# Designing a nanobody against an Aquificota nucleotidyltransferase substrate-binding protein

A protein surface that mixes charged side chains with nonpolar ones poses a chemical problem: a binder must cover the nonpolar groups while replacing the hydrogen bonds that nearby charges made with water. The nucleotidyltransferase substrate-binding protein from Aquificota presented such a site, formed by helices and adjoining loops.

Target sequence: MEKFARSFERFKKAYRKFEEVVNNPFLPDIFKDEFLIEITTKRFEYTYEALWKTIKEFLRLRGLECNSPKSCFKEAFKEGLITTEYEEVIFDMIVLRNNLVHVYDEEMAKEIYSKIEQDKFLKAFKTIINKIEEIIQNGV

Starting nanobody: DVQLQASGGGSVQAGGSLRLSCVASQNISSIHYVGWYRQVPGSQRERVALIKNGNPYYAGSVEGRFTISRDNAKNSIYLQMNNLKPEDSAVYYCRAFGSSSYWGQGTQVTVSS

Co-folded model of the target and the binder:
């Protein structure tokens, strides 16, 4: 309970910070391109990591184990925490996060940036947050 | 590398209309930030209108008079400018911001009183 609660608060905070950089349409006038790209990709990375670790802790409360993003997402689908309509978006997150690990090329970072700022990722994060909050409010 | 070609500028009387066009050299449908900026000599380039994730945003000075749109099939970005005023006179630049900022070469708009 305590470990899950801390993980979930971390995930919600990461989501809000990621939303701030994606939803503010004026940031490209304020930041140089490389700075905007770096802050956005880092906040996506942190939000993604907090998401699957929150899922891990949630599943642990139900007596289920997962030790990787892919395995945690699979169990989340089976448990109904994430509906199958988000299957493609979750797959895209996994691919993009893996690509971020190997970014040493400015062009690759730019390409990843253009994909991660899409509205569908914010919607997926928010939907999962809302589902978890619904479950908490209804007890167990 | 994306090349943007702006056109449609010209001279009009106050109250008139112009439609600016910006054609990209390659497919830009994956770019979710496009816009129009303008610059008067001696001033910084200012934002006029943009679309981000399908939502339009306008500078207060042009809201209600200008309309930004895009046609992904034609790789084009448009600015419909109505009820033009002398203070709208500037070089207008289109922008696409995806993996980099891509800028058009500019098109001159001149509005006479």

The structures and outcomes reported here were predicted computationally and, though plausible, remain untested. Numbering runs sequentially along each chain and follows no antibody scheme. Every swap was made in the nanobody, whose binding loops are CDR1, CDR2 and CDR3, and every contact partner named belongs to the target.

Design 1. The first swaps were His32 to Asn in CDR1 and Ser99 to Gly in CDR3. Neither old residue had assignable contacts, because the starting nanobody could not be placed reliably. Predicted binding improved greatly, and this design became the running best. Asn32 rested against target Gln118, while Gly99 grazed Asp33, Ile37, Lys110 and Tyr113. Smaller residues may have let the loops settle, but the two effects could not be separated.

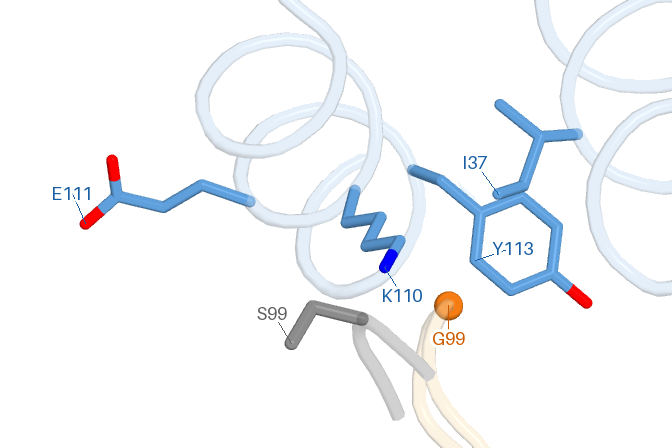
Ser99 to Gly is shown with the old side chain in gray, the new residue in orange, and target Ile37, Lys110, Glu111 and Tyr113 in blue. Only one of the repeated predictions is pictured each time, with dashes for its possible hydrogen bonds; the text follows the consensus of the predictions, so the two can differ.

Design 2. Gly98 to Arg replaced a CDR3 residue that lightly touched target Lys110, Tyr113, Ser114 and Glu117. Predicted binding was essentially unchanged, so the running best stood. Arg98 only brushed Lys110 and Ser114, and nanobody Asn32 gained a hydrogen bond to the Ser114 backbone. The long side chain apparently found little to grip.

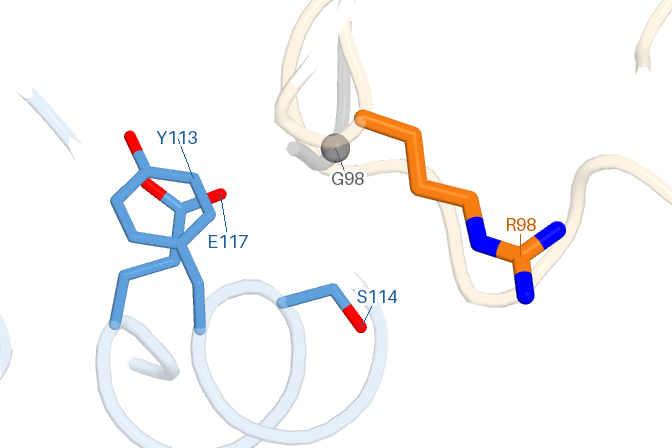
Gly98 to Arg is shown with target Tyr113, Ser114 and Glu117.

Design 3. Tyr33 to Lys, Tyr57 to Met and Ser101 to Asn altered CDR1, CDR2 and CDR3, respectively. Tyr33 had lain against target Pro28 and Tyr57 against Pro25, while Ser101 hydrogen-bonded to Asp33 through both backbone and side chain. Predicted binding was sharply reduced, and no reliable arrangement emerged. Aromatic rings pack well against proline, so losing both may have contributed.

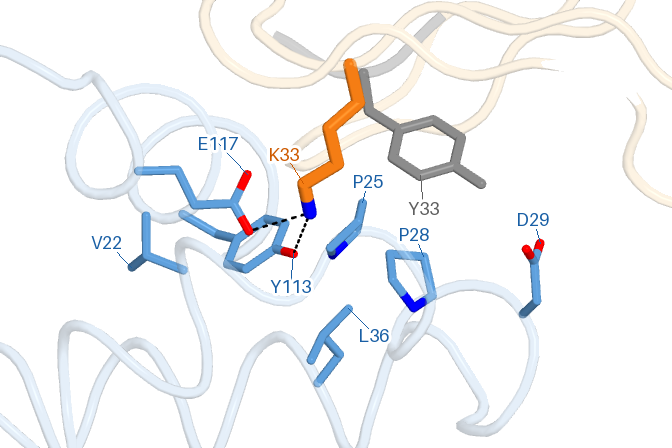
Tyr33 to Lys appears among target residues including Pro25, Pro28 and Asp29.

Design 4. Asn32 to Asp was paired with Leu50 to Asn in CDR2. The old residues had contacted target Gln118 and Pro25, respectively. The pair reduced predicted binding. Asn50 hydrogen-bonded to the Pro25 backbone, nanobody Arg47 met Asp29, and nanobody Arg95 formed a salt bridge with Asp33. However, Asp32 lay near the similarly charged target Glu117, and nanobody Ser100 lost its hydrogen bond to Lys110. Repulsion and poorer nonpolar packing probably outweighed the gains.

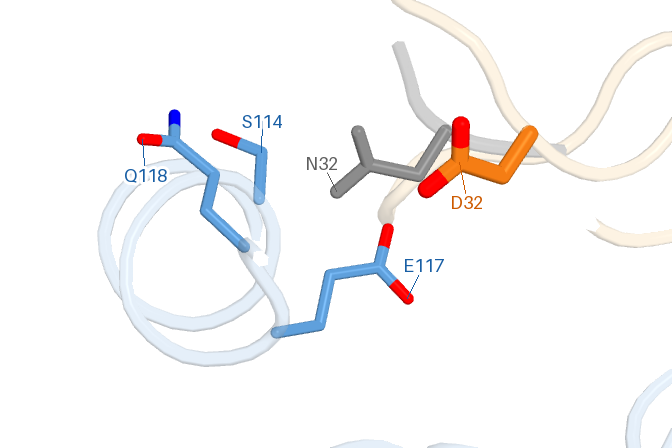
Asn32 to Asp is drawn with target Ser114, Glu117 and Gln118.

Design 5. Tyr33 to Val accompanied two CDR3 swaps, Phe97 to Tyr and Ser101 to Ala. Tyr33 had touched target Pro28, Phe97 had sat against Pro28, Asp33, Leu36 and Tyr113, and Ser101 had bonded to Asp33. Predicted binding improved, and all three swaps entered the running best. Tyr97 kept the ring contacts and added a hydrogen bond to Asp33, whereas Val33 grazed Pro25 and Ala101 had no lasting partner. Elsewhere in the nanobody, Asn32 and the Gly98 backbone gained hydrogen bonds to target Ser114, Tyr57 reached Phe26, and Arg95 lost its bond to the Pro28 backbone. The new hydroxyl plausibly took over the role of Ser101, although this design alone could not assign credit.

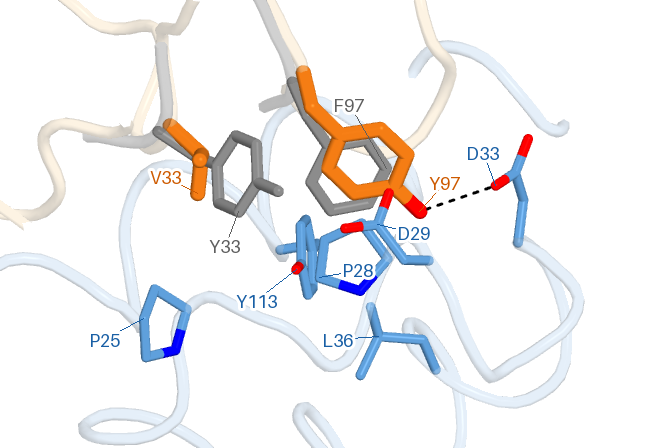
Phe97 to Tyr and Tyr33 to Val appear with target residues including Pro25, Pro28, Asp33, Leu36 and Tyr113.

Design 6. Asn53 to Val changed a CDR2 residue that hydrogen-bonded to the target's Glu117 backbone and leaned on Asp119. A large reduction in predicted binding followed. Val53 still touched Asp119, but neighboring Lys52 lost its contact with target Pro25 and its salt bridge with Glu117, and Gly98 lost its bond to Ser114. Valine branches close to the backbone and may have distorted the loop.

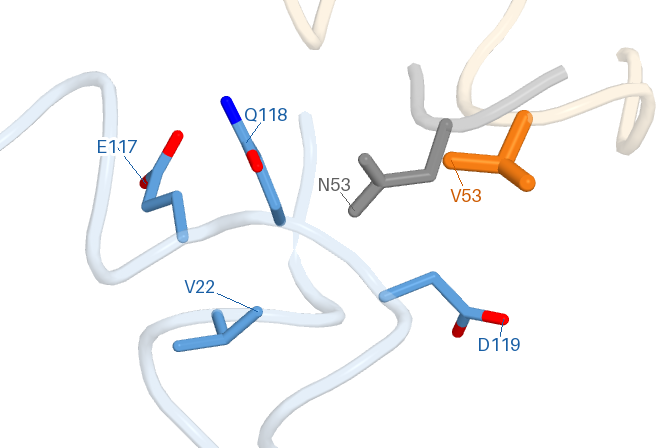
Asn53 to Val is shown with target Val22, Glu117, Gln118 and Asp119.

Design 7. Leu50 to Trp was combined with Arg95 to Tyr in CDR3. Leu50 had covered target Pro25 and Phe26, and Arg95 had formed a salt bridge with Asp29. Predicted binding was much reduced, leaving the nanobody's position uncertain. Crowding by tryptophan, loss of the charge pair, or both could have been responsible.

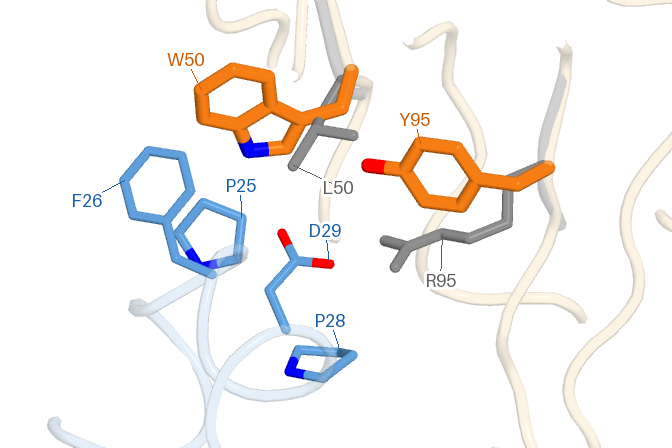
Leu50 to Trp and Arg95 to Tyr are laid onto the earlier design's pose beside target Pro25, Phe26, Pro28 and Asp29.

Design 8. The swaps were Asn32 to Phe, Lys52 to Arg and Tyr97 to Trp. Asn32 had hydrogen-bonded to target Glu117 and the Ser114 backbone. Lys52 had bonded to the Val22 backbone, touched Pro25 and paired with Glu117, while Tyr97 occupied the patch around Asp33. Together the swaps greatly reduced predicted binding, and no dependable complex was obtained. Each enlarged a residue that made directional polar contacts, so any could have spoiled the fit.

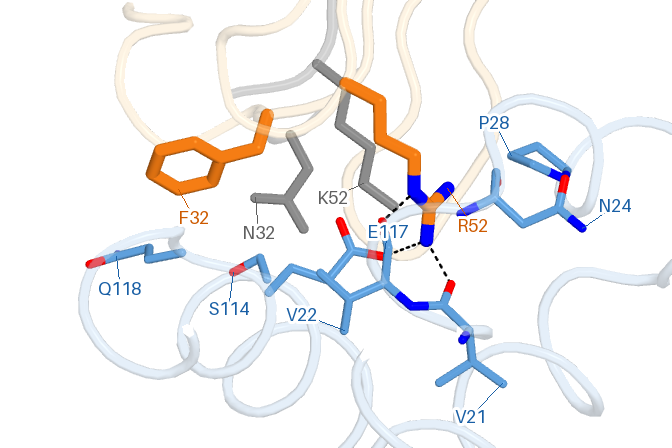
Lys52 to Arg and Asn32 to Phe appear with target residues including Val22, Ser114 and Glu117.

Design 9. Ser30 to Val in CDR1 came with Tyr97 to Arg. Ser30 had only skimmed target Ser114, whereas Tyr97 engaged Pro28, Asp33, Leu36 and Tyr113. Predicted binding was heavily reduced, and new contacts could not be assigned. Although arginine can pair with aspartate, it was probably a poor substitute for a ring on this largely nonpolar patch.

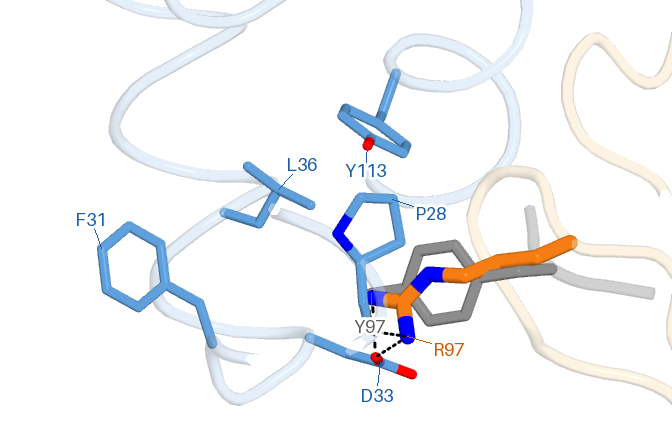
Tyr97 to Arg is drawn with target Pro28, Phe31, Asp33, Leu36 and Tyr113.

Design 10. Asn53 to Leu replaced the amide that bonded to the target's Glu117 backbone and lay against Asp119. Predicted binding stayed about the same, and the running best kept Asn53. Leu53 retained the Asp119 contact without the hydrogen bond, and nanobody Asn32 lost its bond to Ser114. The hydrogen bond at position 53 thus seemed dispensable, and leucine, branching farther out than valine, perhaps suited the loop better than valine had.

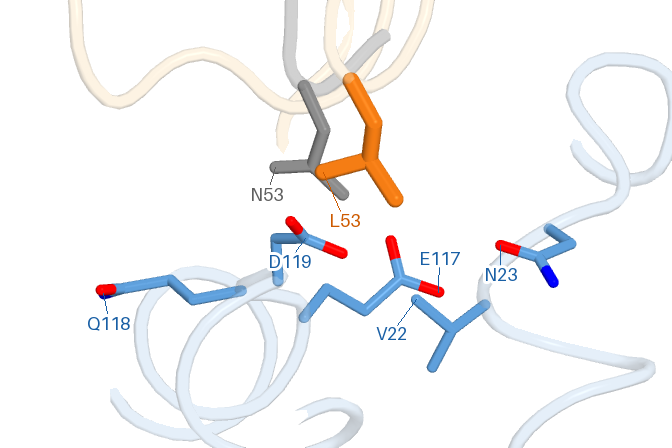
Asn53 to Leu appears with target residues including Glu117, Gln118 and Asp119.

Design 11. Gly98 to Arg and Gly99 to Thr added side chains to CDR3. The Gly98 backbone had bonded to target Ser114, and Gly99 had brushed Asp33, Ile37, Lys110 and Tyr113. The result was greatly reduced predicted binding, with no trustworthy placement. The tolerance of Arg98 in design 2 pointed toward crowding by Thr99, although that earlier background lacked the bond from Gly98 to Ser114.

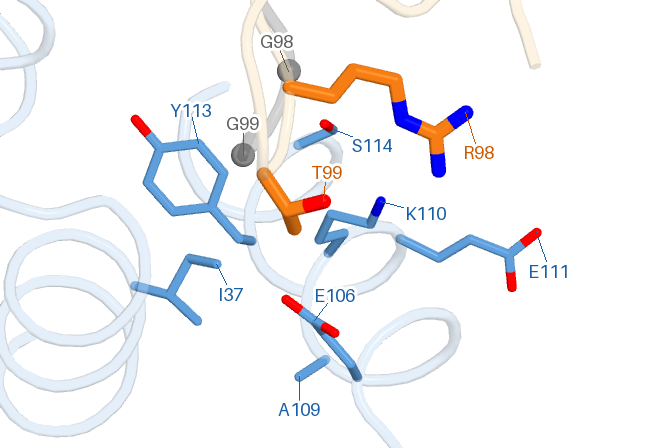
Gly99 to Thr and Gly98 to Arg are laid onto the earlier design's pose near target residues including Ile37, Lys110, Tyr113 and Ser114.

Design 12. Leu50 to Phe, Gly99 to Thr and Tyr102 to Glu were made together. Leu50 had contacted target Pro25 and Phe26, Gly99 had skimmed the helices, and Tyr102 in CDR3 had no consistent partner. Predicted binding was severely reduced, and the complex was poorly defined. Thr99, shared with design 11, was a suspect, but the larger ring or added charge could also have mattered.

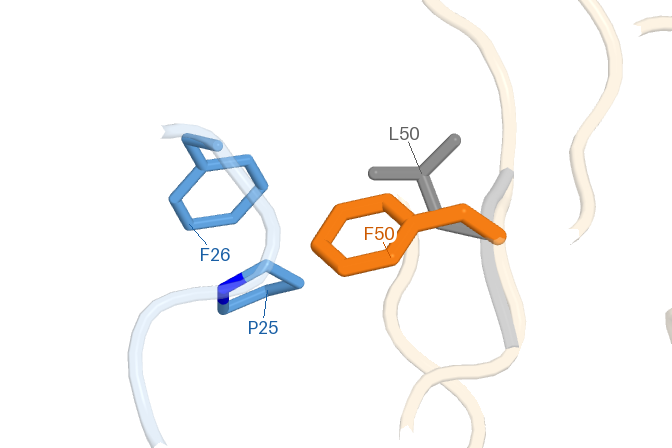
Leu50 to Phe is laid onto the earlier design's pose beside target Pro25 and Phe26.

Design 13. Tyr97 to Val and Ser100 to Asp changed the CDR3 residues that hydrogen-bonded to target Asp33 and Lys110, respectively. These swaps reduced predicted binding steeply and left no reliable contacts to inspect. Valine was presumably too short to cover the ring's patch, and Asp100, despite a possible attraction to Lys110, may have been repelled by nearby acidic groups.

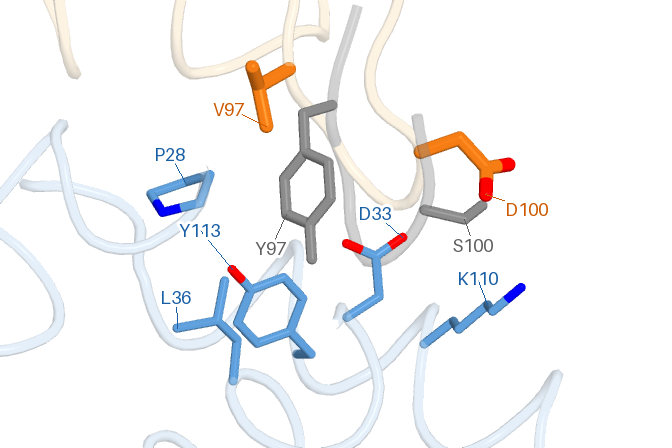
Tyr97 to Val and Ser100 to Asp are shown with target Pro28, Asp33, Leu36, Lys110 and Tyr113.

Design 14. Ser100 to Asn altered only the hydrogen-bond partner of target Lys110. Predicted binding was greatly reduced, and the nanobody could not be positioned with certainty. Since asparagine is neutral and can also accept a hydrogen bond, serine's small size or particular geometry probably mattered.

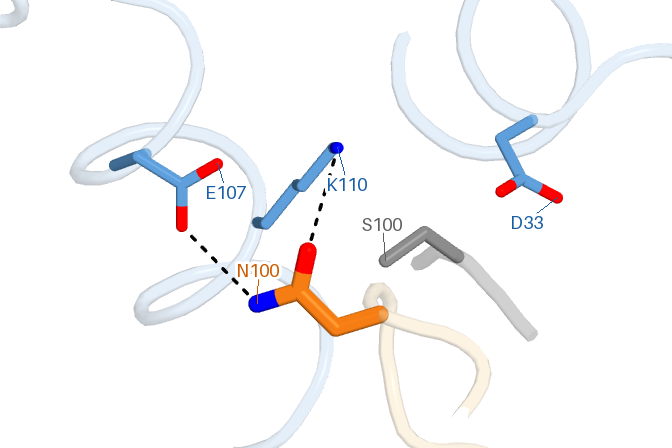
Ser100 to Asn is drawn with target Asp33, Glu107 and Lys110.

Design 15. Tyr97 to Phe kept the ring but removed the hydroxyl that bonded to target Asp33. The reduction in predicted binding was large, and no convincing arrangement remained. Phenylalanine had served in design 1, when nanobody Tyr33 and Ser101 were present. With those replaced, the interface apparently depended on the hydroxyl.

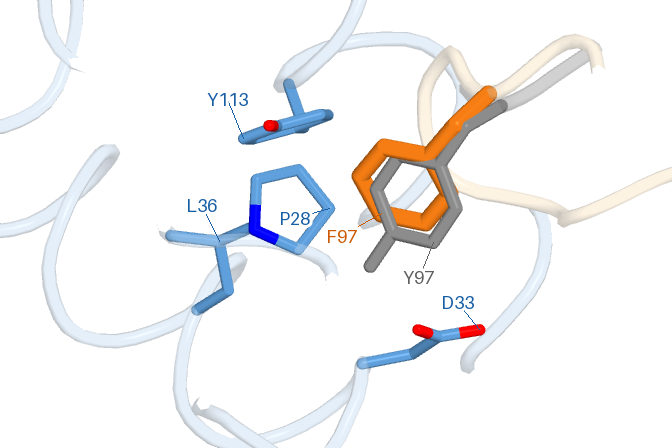
Tyr97 to Phe appears with target Pro28, Asp33, Leu36 and Tyr113.

Design 16. Asn53 to Asp exchanged amide for carboxylate at the contact with the target's Glu117 backbone and Asp119. Predicted binding was strongly reduced, with no dependable placement. The shape had hardly changed, so repulsion from these acidic target residues was the likely cause.

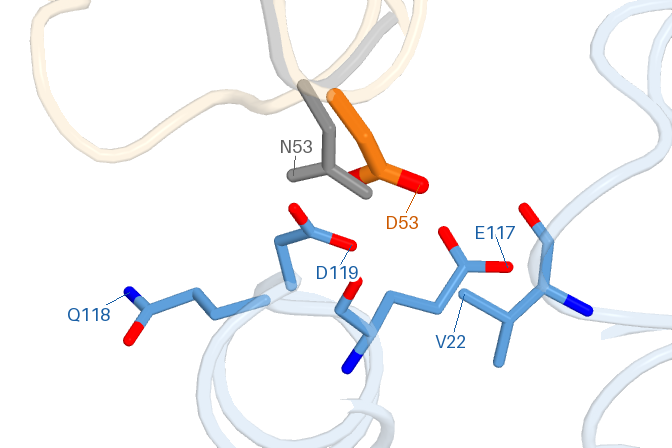
Asn53 to Asp is laid onto the earlier design's pose beside target Val22, Glu117, Gln118 and Asp119.

Design 17. Ile31 to Phe changed a CDR1 residue with no persistent target contact. Predicted binding improved, making this design the running best. The new phenylalanine also lacked a steady partner, but nanobody Lys52 gained a hydrogen bond to the target's Val21 backbone, and Asn32 lost its bond to Ser114. These contacts did not clearly explain the gain, which may have reflected a change in loop shape.

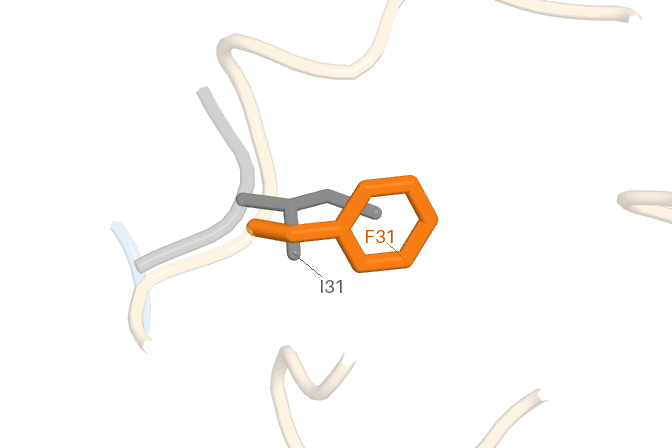
Ile31 to Phe is shown with no target residue near enough to be drawn.

Design 17 was the best overall, with predicted binding greatly improved over the start. It carried Ile31 to Phe, His32 to Asn, Tyr33 to Val, Phe97 to Tyr, Ser99 to Gly and Ser101 to Ala.

Final nanobody: DVQLQASGGGSVQAGGSLRLSCVASQNISSFNVVGWYRQVPGSQRERVALIKNGNPYYAGSVEGRFTISRDNAKNSIYLQMNNLKPEDSAVYYCRAYGGSAYWGQGTQVTVSS

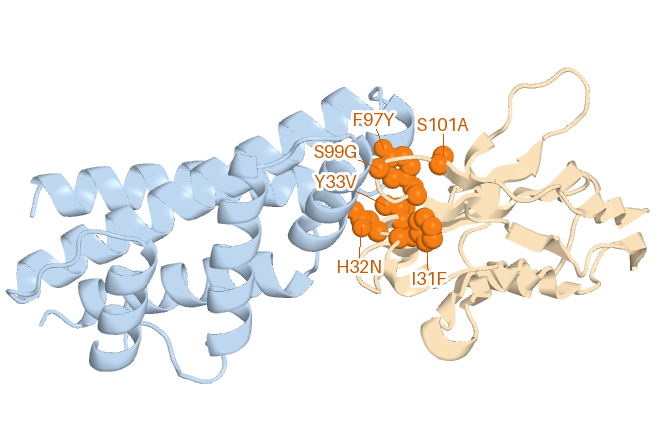
The final complex is shown with the target in pale blue, the nanobody in pale orange, and side chains that differ from the start as orange spheres.

The predictions favored a binder that combined nonpolar packing with partners for the target's charges. In CDR3, this meant tyrosine at 97, with its ring on target Pro28, Leu36 and Tyr113 and its hydroxyl on Asp33. The small residues Gly98, Gly99 and Ser100 followed it, lying by target Ser114 and Lys110. Nanobody Leu50 and Tyr57 covered target Pro25 and Phe26. Nanobody Lys52 and Asn32 met target Glu117, while Arg95 and the unvaried framework residues Tyr37 and Arg47 met target Asp29. Phenylalanine was preferred to isoleucine at nanobody position 31, apparently for indirect reasons.

Single swaps argued against valine or aspartate at 53, asparagine at 100 and removal of the Tyr97 hydroxyl. Less certainly, because the swaps came in groups, the predictions disfavored negative charge at 32 or 100, bulkier residues at 32, 50, 52 or 99, loss of Arg95, and the other replacements tried for Tyr97.